Designing a small binder for phage protein p6

A methionine on a beta strand, surrounded by valines, marks a greasy patch on the target, histone-like protein p6 of Bacillus phage PZA. A helical minibinder of 75 residues is modelled against it. Nothing here is measured in a lab: structures and outcomes alike are computed predictions.

The target sequence: MAKMMQREITKTTVNVAKMVMVDGEVQVEQLPSETFVGNLSMEQAQWRMKRKYKGEPVQVVSVEPNTEVYELPVEKFLEVATVRVEKEDSEEQVAE

The starting binder: PSFREIAIMEALGVPLEMARQLARLLGEDFDPEFRRLAGIEDPEERRRAAERLGDRVAPRAMERLYEEQRRARRQ

Here is the predicted structure of the unmutated complex.
Amino acid sequence: MAKMMQREITKTTVNVAKMVMVDGEVQVEQLPSETFVGNLSMEQAQWRMKRKYKGEPVQVVSVEPNTEVYELPVEKFLEVATVRVEKEDSEEQVAE
Amino acid sequence: PSFREIAIMEALGVPLEMARQLARLLGEDFDPEFRRLAGIEDPEERRRAAERLGDRVAPRAMERLYEEQRRARRQ
């Protein structure tokens, strides 16, 4: 039988809105939420949204981290994974 | 433009028309912070301070806008 391995992965859903002018009045428009791998704080999420929506007055309203345990066969992991080389010499082959 | 309007434009990166409405919505909430920002002479230091201040101002402005929209629906 296949051996299994586990990984905990945290993903953070970022809820973001922007201030817009509609018929001369400032209003709030909800933007599509975004999900990131990792545990993002409000400040980190805000930084990313400001870069994504450069030039727009966006504000992260909330962040919702969720941690799940993923399982996969060890053989599947070994099929797709690579051994990381610790020095920068391996980085120049990214163009594949 | 008033010191509030200028500070809001810098802190939130919004045009004057929007800053004017937000200044009315926020009232005096951030007056000490806005005055402090106006006193920074170094442009890069001022820009960084404005960005940090914006992280506090934007949520408050958003909250006030939501409350205003809710009130308008009730009439």
């Amino acid at each position: 039988m296949a051996k299994m391995m586990q990984r905990e992965i945290t993903k953070t859903t970022v809820n973001v809105a922007k201030m817009v002018m509609v018929d001369g009045e400032v209003q709030v428009e909800q933007l599509p939420s975004e999900t990131f791998v990792g545990n993002l704080s409000m400040e980190q999420a805000q930084w990313r949204m400001k870069r994504k929506y450069k030039g727009e007055p966006v504000q992260v309203v909330s962040v919702e981290p969720n941690t799940e345990v993923y399982e996969l066969p060890v053989e599947k992991f070994l099929e797709v994974a690579t051994v990381r080389v610790e020095k920068e010499d391996s980085e120049e082959q990214v163009a594949e | 433009p008033s010191f509030r309007e200028i500070a809001i434009m810098e802190a939130l990166g919004v045009p004057l028309e929007m800053a004017r409405q937000l200044a009315r919505l926020l009232g005096e909430d951030f007056d000490p912070e806005f005055r402090r920002l106006a006193g920074i002479e170094d442009p890069e230091e001022r820009r960084r301070a404005a960005e940090r201040l914006g992280d506090r101002v934007a949520p408050r402005a958003m909250e006030r806008l939501y409350e205003e929209q809710r009130r308008a629906r009730r009439q």

Each design modifies the current lead, meaning the best binder so far. Residues introduced by "p6" or "target" belong to the target, and all others to the binder.

Ala58 touches p6 Gln59, while Met62 lies against p6 Ala17, Met19, Val28 and Gln59. What do Ala58 to Val and Met62 to Phe do to the interaction? They are predicted to tighten it, and this becomes the current lead. Val58 meets p6 Pro57, Phe62 adds p6 Lys18 and Val58, and Ala61 reaches p6 Met19. Fuller nonpolar coverage probably helps, though either edit could be responsible.

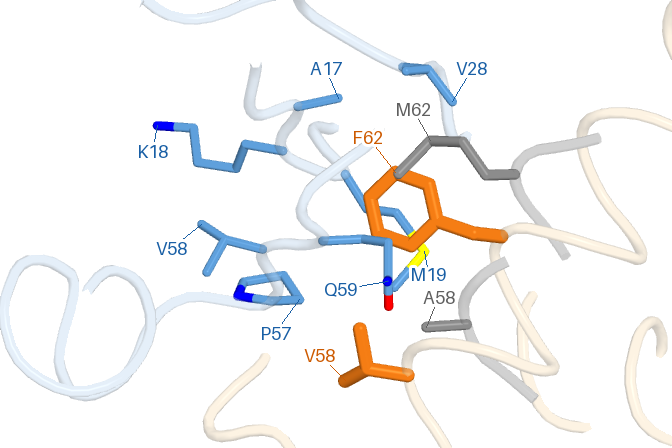
Ala58 to Val and Met62 to Phe, old side chains gray and new orange, with target residues including Met19, Pro57 and Gln59 in blue. These views use one predicted model apiece and draw its polar contacts as dashes; some don't hold up in repeat predictions, and the text doesn't count them.

Met18 touches p6 Met19, Val20, Met21 and Val26, and Leu65 covers p6 Met19, Val26 and Val28. Do Met18 to Leu and Leu65 to Ala give the target a stronger partner? No, a weaker one is predicted. Leu18 shifts to p6 Met21 and Pro57, Ala65 only grazes its neighbors, and Gln21 loses its hydrogen bonds. Thinner packing is a likely cause.

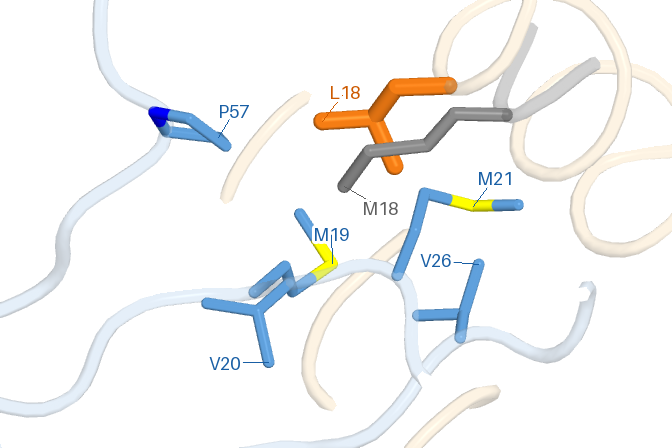
Met18 to Leu beside target Met19, Met21 and Pro57.

Beside Met18, Gln21 hydrogen-bonds to the backbone of p6 Gly24 and Val26. Pro59 touches p6 Gln59, and Glu68 has no lasting contact. With Met18 to Phe, Gln21 to Glu, Pro59 to Lys and Glu68 to Arg, does binding go down? No, predicted binding rises slightly, and all four carry forward. Phe18 and Lys59 keep the same partners, Glu21 gives up the backbone bonds, and Arg68 makes one to p6 Val26, perhaps compensating.

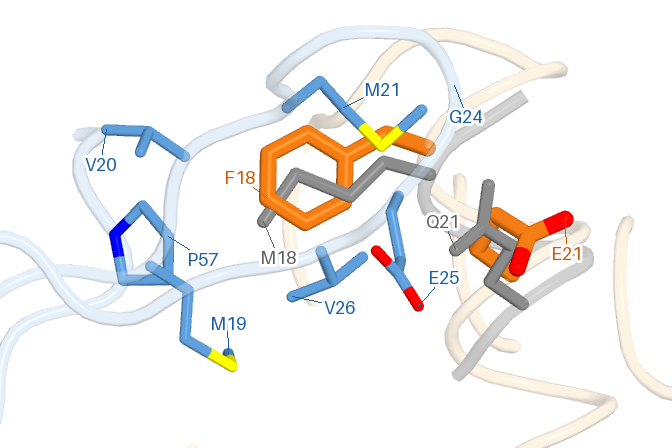
Met18 to Phe and Gln21 to Glu near target Met21, Gly24 and Val26.

Phe62 spans the strands around p6 Met19, and Tyr66 rests on p6 Val28. Would a design with Phe62 to Ile and Tyr66 to Leu outcompete the current lead? Plausibly not; the predictions look evenly matched, so neither edit stays. Ile62 retains p6 Lys18, Met19 and Gln59, and Leu66 retains p6 Val28. These branched nonpolar groups apparently suffice, even though Arg68 loses its hydrogen bond.

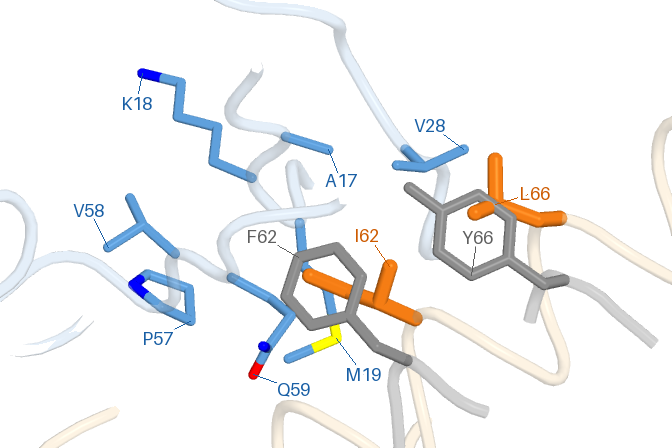
Phe62 to Ile and Tyr66 to Leu near target Met19, Val28 and Gln59.

Val58 touches p6 Met19 and Pro57, a helical turn from where Phe62 covers the strands. Would Val58 to Tyr and Phe62 to Lys leave binding unaffected? No, predicted binding drops sharply. No reliable bound arrangement emerges, but burying lysine's charge on a greasy surface is plausibly costly.

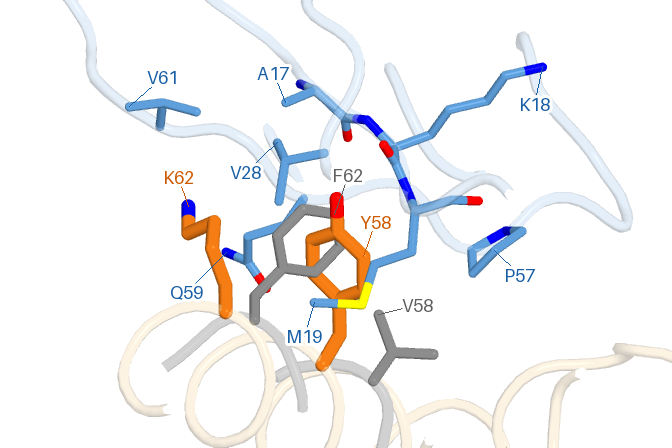
Val58 to Tyr and Phe62 to Lys near target Met19, Val28 and Pro57.

At the same two positions over p6 Met19, what do Val58 to Thr and Phe62 to Ser do to the interaction? They are expected to loosen it. Thr58 keeps valine's partners, whereas Ser62 reaches only p6 Gln59, suggesting that lost coverage at 62 is the problem.

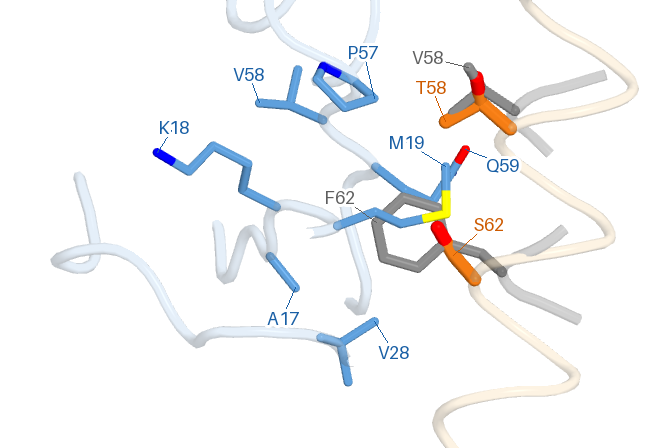
Val58 to Thr and Phe62 to Ser near target Met19, Pro57 and Gln59.

Ala61 sits against p6 Met19, and Arg68 bonds to the backbone of p6 Val26. Do Ala61 to Thr and Arg68 to Phe make a stronger partner? No, a far weaker one is predicted. The binder cannot be placed confidently, so crowding at 61 and phenylalanine's inability to replace the hydrogen bond remain guesses.

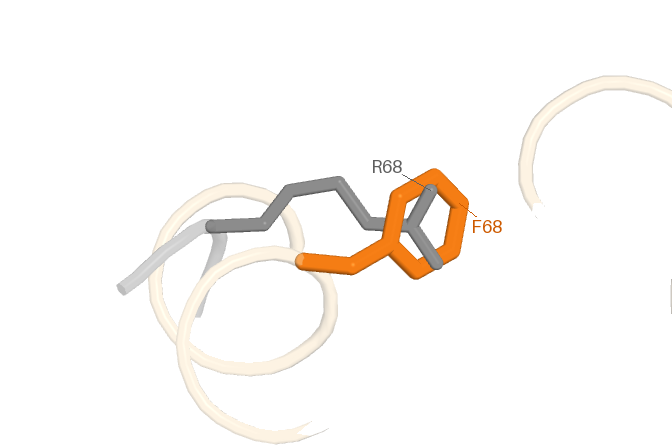
Arg68 to Phe, with the old binder overlaid on the new pose and no target residue near enough to draw.

Phe62 and Tyr66 both touch p6 Val28. With Phe62 to Met and Tyr66 to Arg, does binding go down? Yes, computed binding drops. Met62 keeps all the ring's partners, while Arg66 moves to p6 Val61. A flexible chain may fill the site less well, or the new charge may suit it poorly.

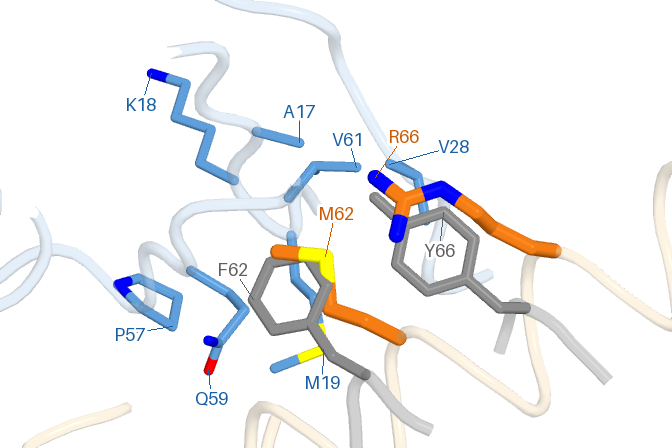
Phe62 to Met and Tyr66 to Arg near target Met19, Val28 and Val61.

Phe18 and Ala61 meet p6 Met19 from different helices. Would a design with Phe18 to Val and Ala61 to Phe outcompete the current lead? No, it is predicted to lose by a wide margin. Its placement is uncertain, but valine may leave a gap while the ring at 61 crowds the interface.

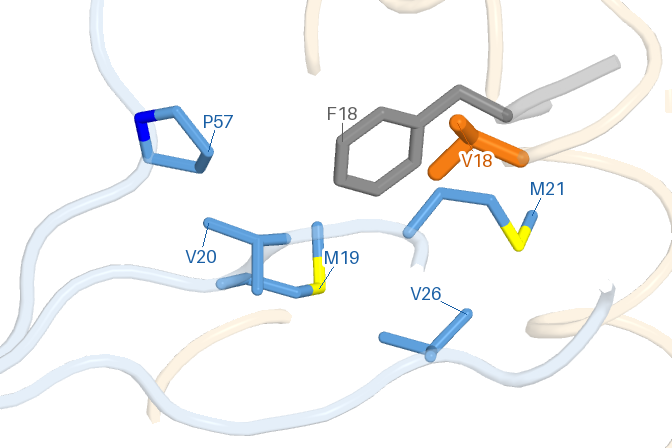
Phe18 to Val near target Met19, Met21 and Val26.

Phe18 covers p6 Met19, Val20, Met21 and Val26, and Lys59 touches p6 Gln59. Would Phe18 to Met and Lys59 to Pro leave binding unaffected? Yes, predicted binding is essentially unchanged, and the current lead stays. Both restored residues keep those partners, which probably explains the tie.

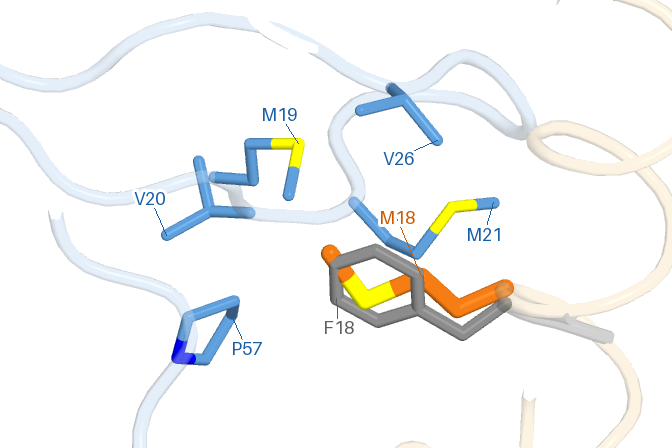
Phe18 to Met near target Met19, Val20, Met21 and Val26.

Glu10 has no steady partner, unlike Phe18, Lys59 and Phe62 on the target's strands. What do Glu10 to Ala, Phe18 to Met, Lys59 to Pro and Phe62 to Met do to the interaction? They loosen the modelled interaction. Met62 misses p6 Ala17 and Val58. Since the edits at 18 and 59 are neutral together and Ala10 makes no steady contact, suspicion falls on 62.

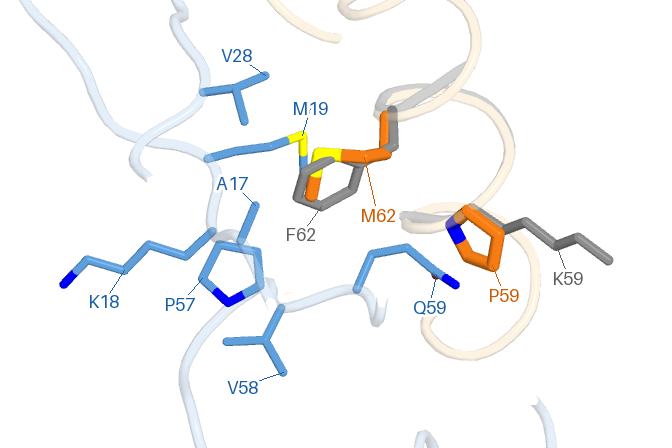
Phe62 to Met and Lys59 to Pro near target Ala17, Met19 and Gln59.

Phe18 and Phe62 both press on p6 Met19. Do Phe18 to Tyr and Phe62 to Met give the target a stronger partner? No, a much weaker one is expected. Tyr18 adds hydrogen bonds to the backbone of p6 Met19 and Val20, but Met62 misses p6 Val58 and Arg68 loses its bond. These contacts do not explain so large a drop; stripping water from the hydroxyl may contribute.

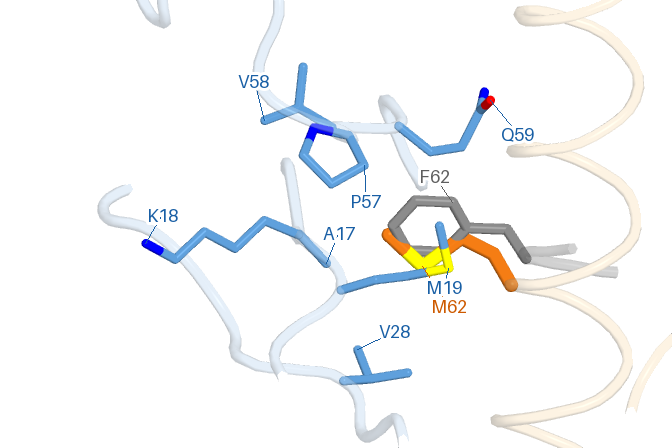
Phe62 to Met near target Met19, Val28 and Val58.

Asp55 forms a salt bridge with p6 Lys50, Lys59 and Phe62 share p6 Gln59, and Gln69 brushes p6 Val28. With Asp55 to Ser, Lys59 to Tyr, Phe62 to Tyr and Gln69 to Met, does binding go down? Yes, predicted binding falls steeply. Serine cannot form the salt bridge, but without a trustworthy structure the cause stays open.

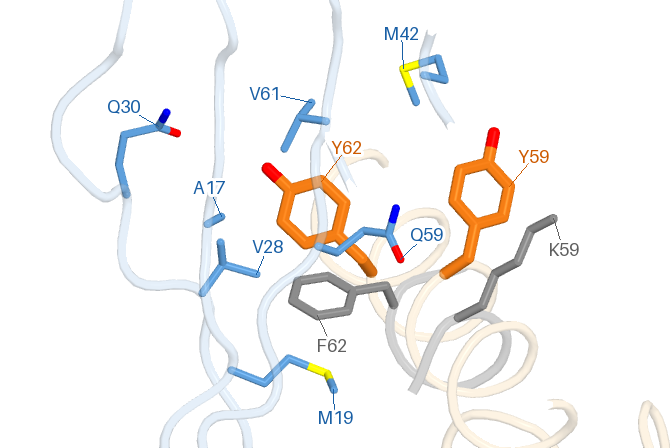
Phe62 to Tyr and Lys59 to Tyr near target Met19, Gln59 and Val61.

Glu17 leans on p6 Met21, and Arg68 bonds to p6 Val26. Would a design with Glu17 to Lys and Arg68 to Val outcompete the current lead? No, it is expected to lose. Lys17 scarcely reaches p6 Met21, Glu21 leaves it, and Val68 finds no lasting partner, so this edge probably loosens.

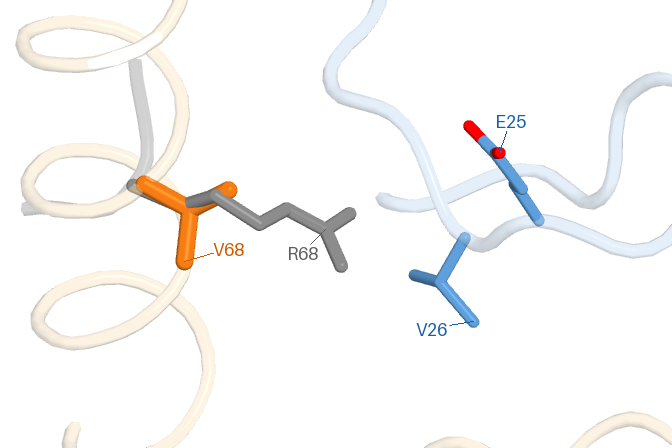
Arg68 to Val near target Glu25 and Val26.

Neither Val14, in a loop, nor Leu16, in the second helix, steadily touches the target. Would Val14 to Leu and Leu16 to Arg leave binding unaffected? No, predicted binding rises slightly, making this the current lead. Leu14 reaches p6 Pro57 while Arg16 remains free, so the longer nonpolar chain is the likelier contributor.

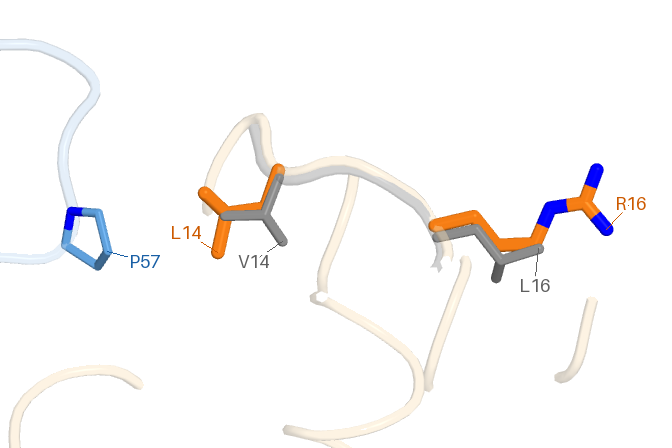
Val14 to Leu and Leu16 to Arg with target Pro57.

Asp55 pairs with p6 Lys50, and Arg68 with the backbone of p6 Val26. What do Asp55 to Lys and Arg68 to Met do to the interaction? They are predicted to loosen it greatly. Both links vanish, as does a salt bridge from Glu51 to p6 Lys50, and Lys55 only skims p6 Trp47. Repulsion between the lysines plausibly contributes.

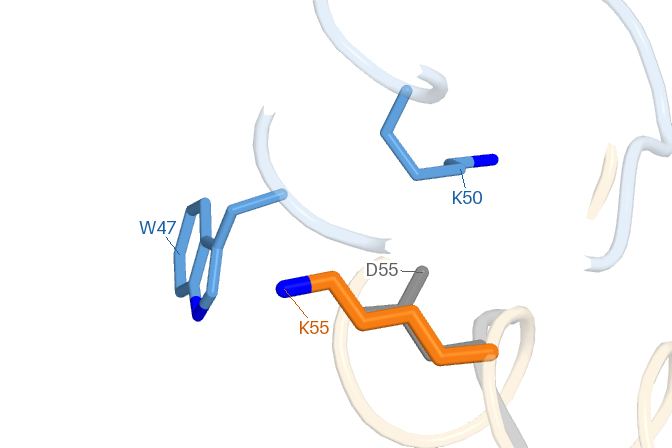
Asp55 to Lys near target Trp47 and Lys50.

Glu21 touches p6 Met21, and Val58 touches p6 Met19 and Pro57. Do Glu21 to Pro and Val58 to Arg make a stronger partner? No, an equivalent one is predicted, so neither is kept. Pro21 meets p6 Met21 and Val26. Arg58 hydrogen-bonds to p6 Gln59 and the backbone of p6 Val58, perhaps offsetting lost packing and the like charge of nearby p6 Lys50.

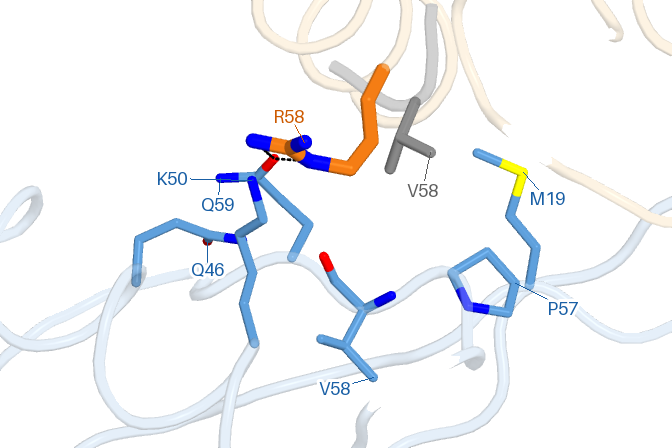
Val58 to Arg near target Lys50, Val58 and Gln59.

Glu21 rests on p6 Met21, while Ala7, Glu67 and Gln69 lack steady contacts. With Ala7 to Leu, Glu21 to Ala, Glu67 to Arg and Gln69 to Ser, does binding go down? Probably, though the prediction is uncertain, and the current lead stays. Ala21 still touches p6 Met21, but Glu51 loses its salt bridge and Tyr66 trades p6 Val28 for a hydrogen bond to p6 Gln30, so any cost may be indirect.

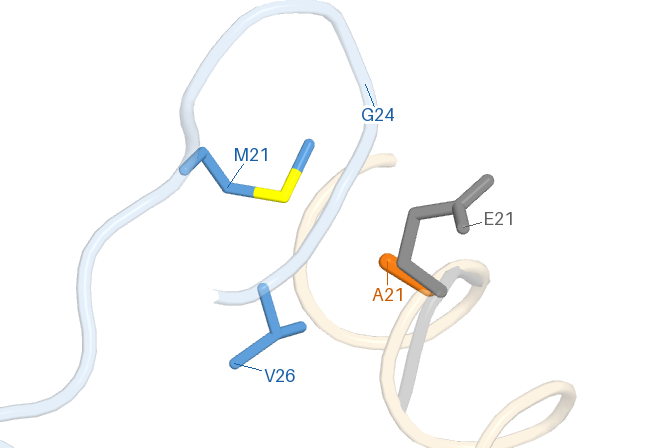
Glu21 to Ala near target Met21, Gly24 and Val26.

The best design, predicted to bind far better than the start, carries Val14 to Leu, Leu16 to Arg, Met18 to Phe, Gln21 to Glu, Ala58 to Val, Pro59 to Lys, Met62 to Phe and Glu68 to Arg. Its interface is modelled with moderate confidence.

Its sequence: PSFREIAIMEALGLPREFARELARLLGEDFDPEFRRLAGIEDPEERRRAAERLGDRVVKRAFERLYERQRRARRQ

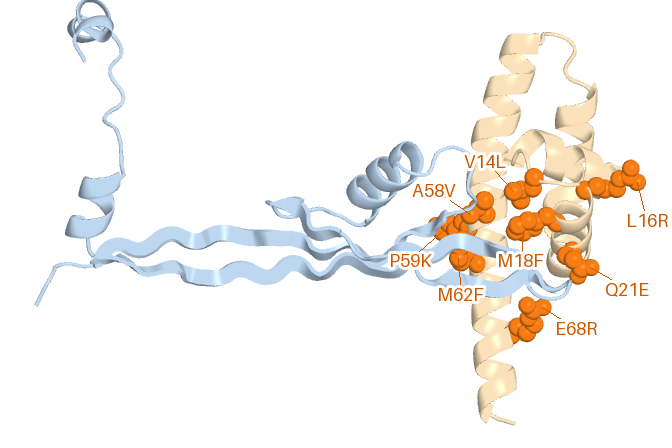
The final complex, target pale blue and binder pale orange, with side chains that differ from the start as orange spheres.

The predictions favor a nonpolar cover over p6 Met19, Val26 and Val28: Phe or Met at 18, Leu at 22 and 65, a small Ala at 61, and Phe at 62 with Tyr at 66, although Ile62 with Leu66 does about as well. Leu14 and Val58 extend it to p6 Pro57. At the rim, they favor acidic Glu51 and Asp55 facing p6 Lys50, and Arg68 reaching the target backbone.

They disfavor Met or polar residues at 62, Tyr or Val at 18, larger residues at 61, Ala at 65, a positive charge at 55 and nonpolar residues at 68. Each of these warnings is an inference from edits made in combination.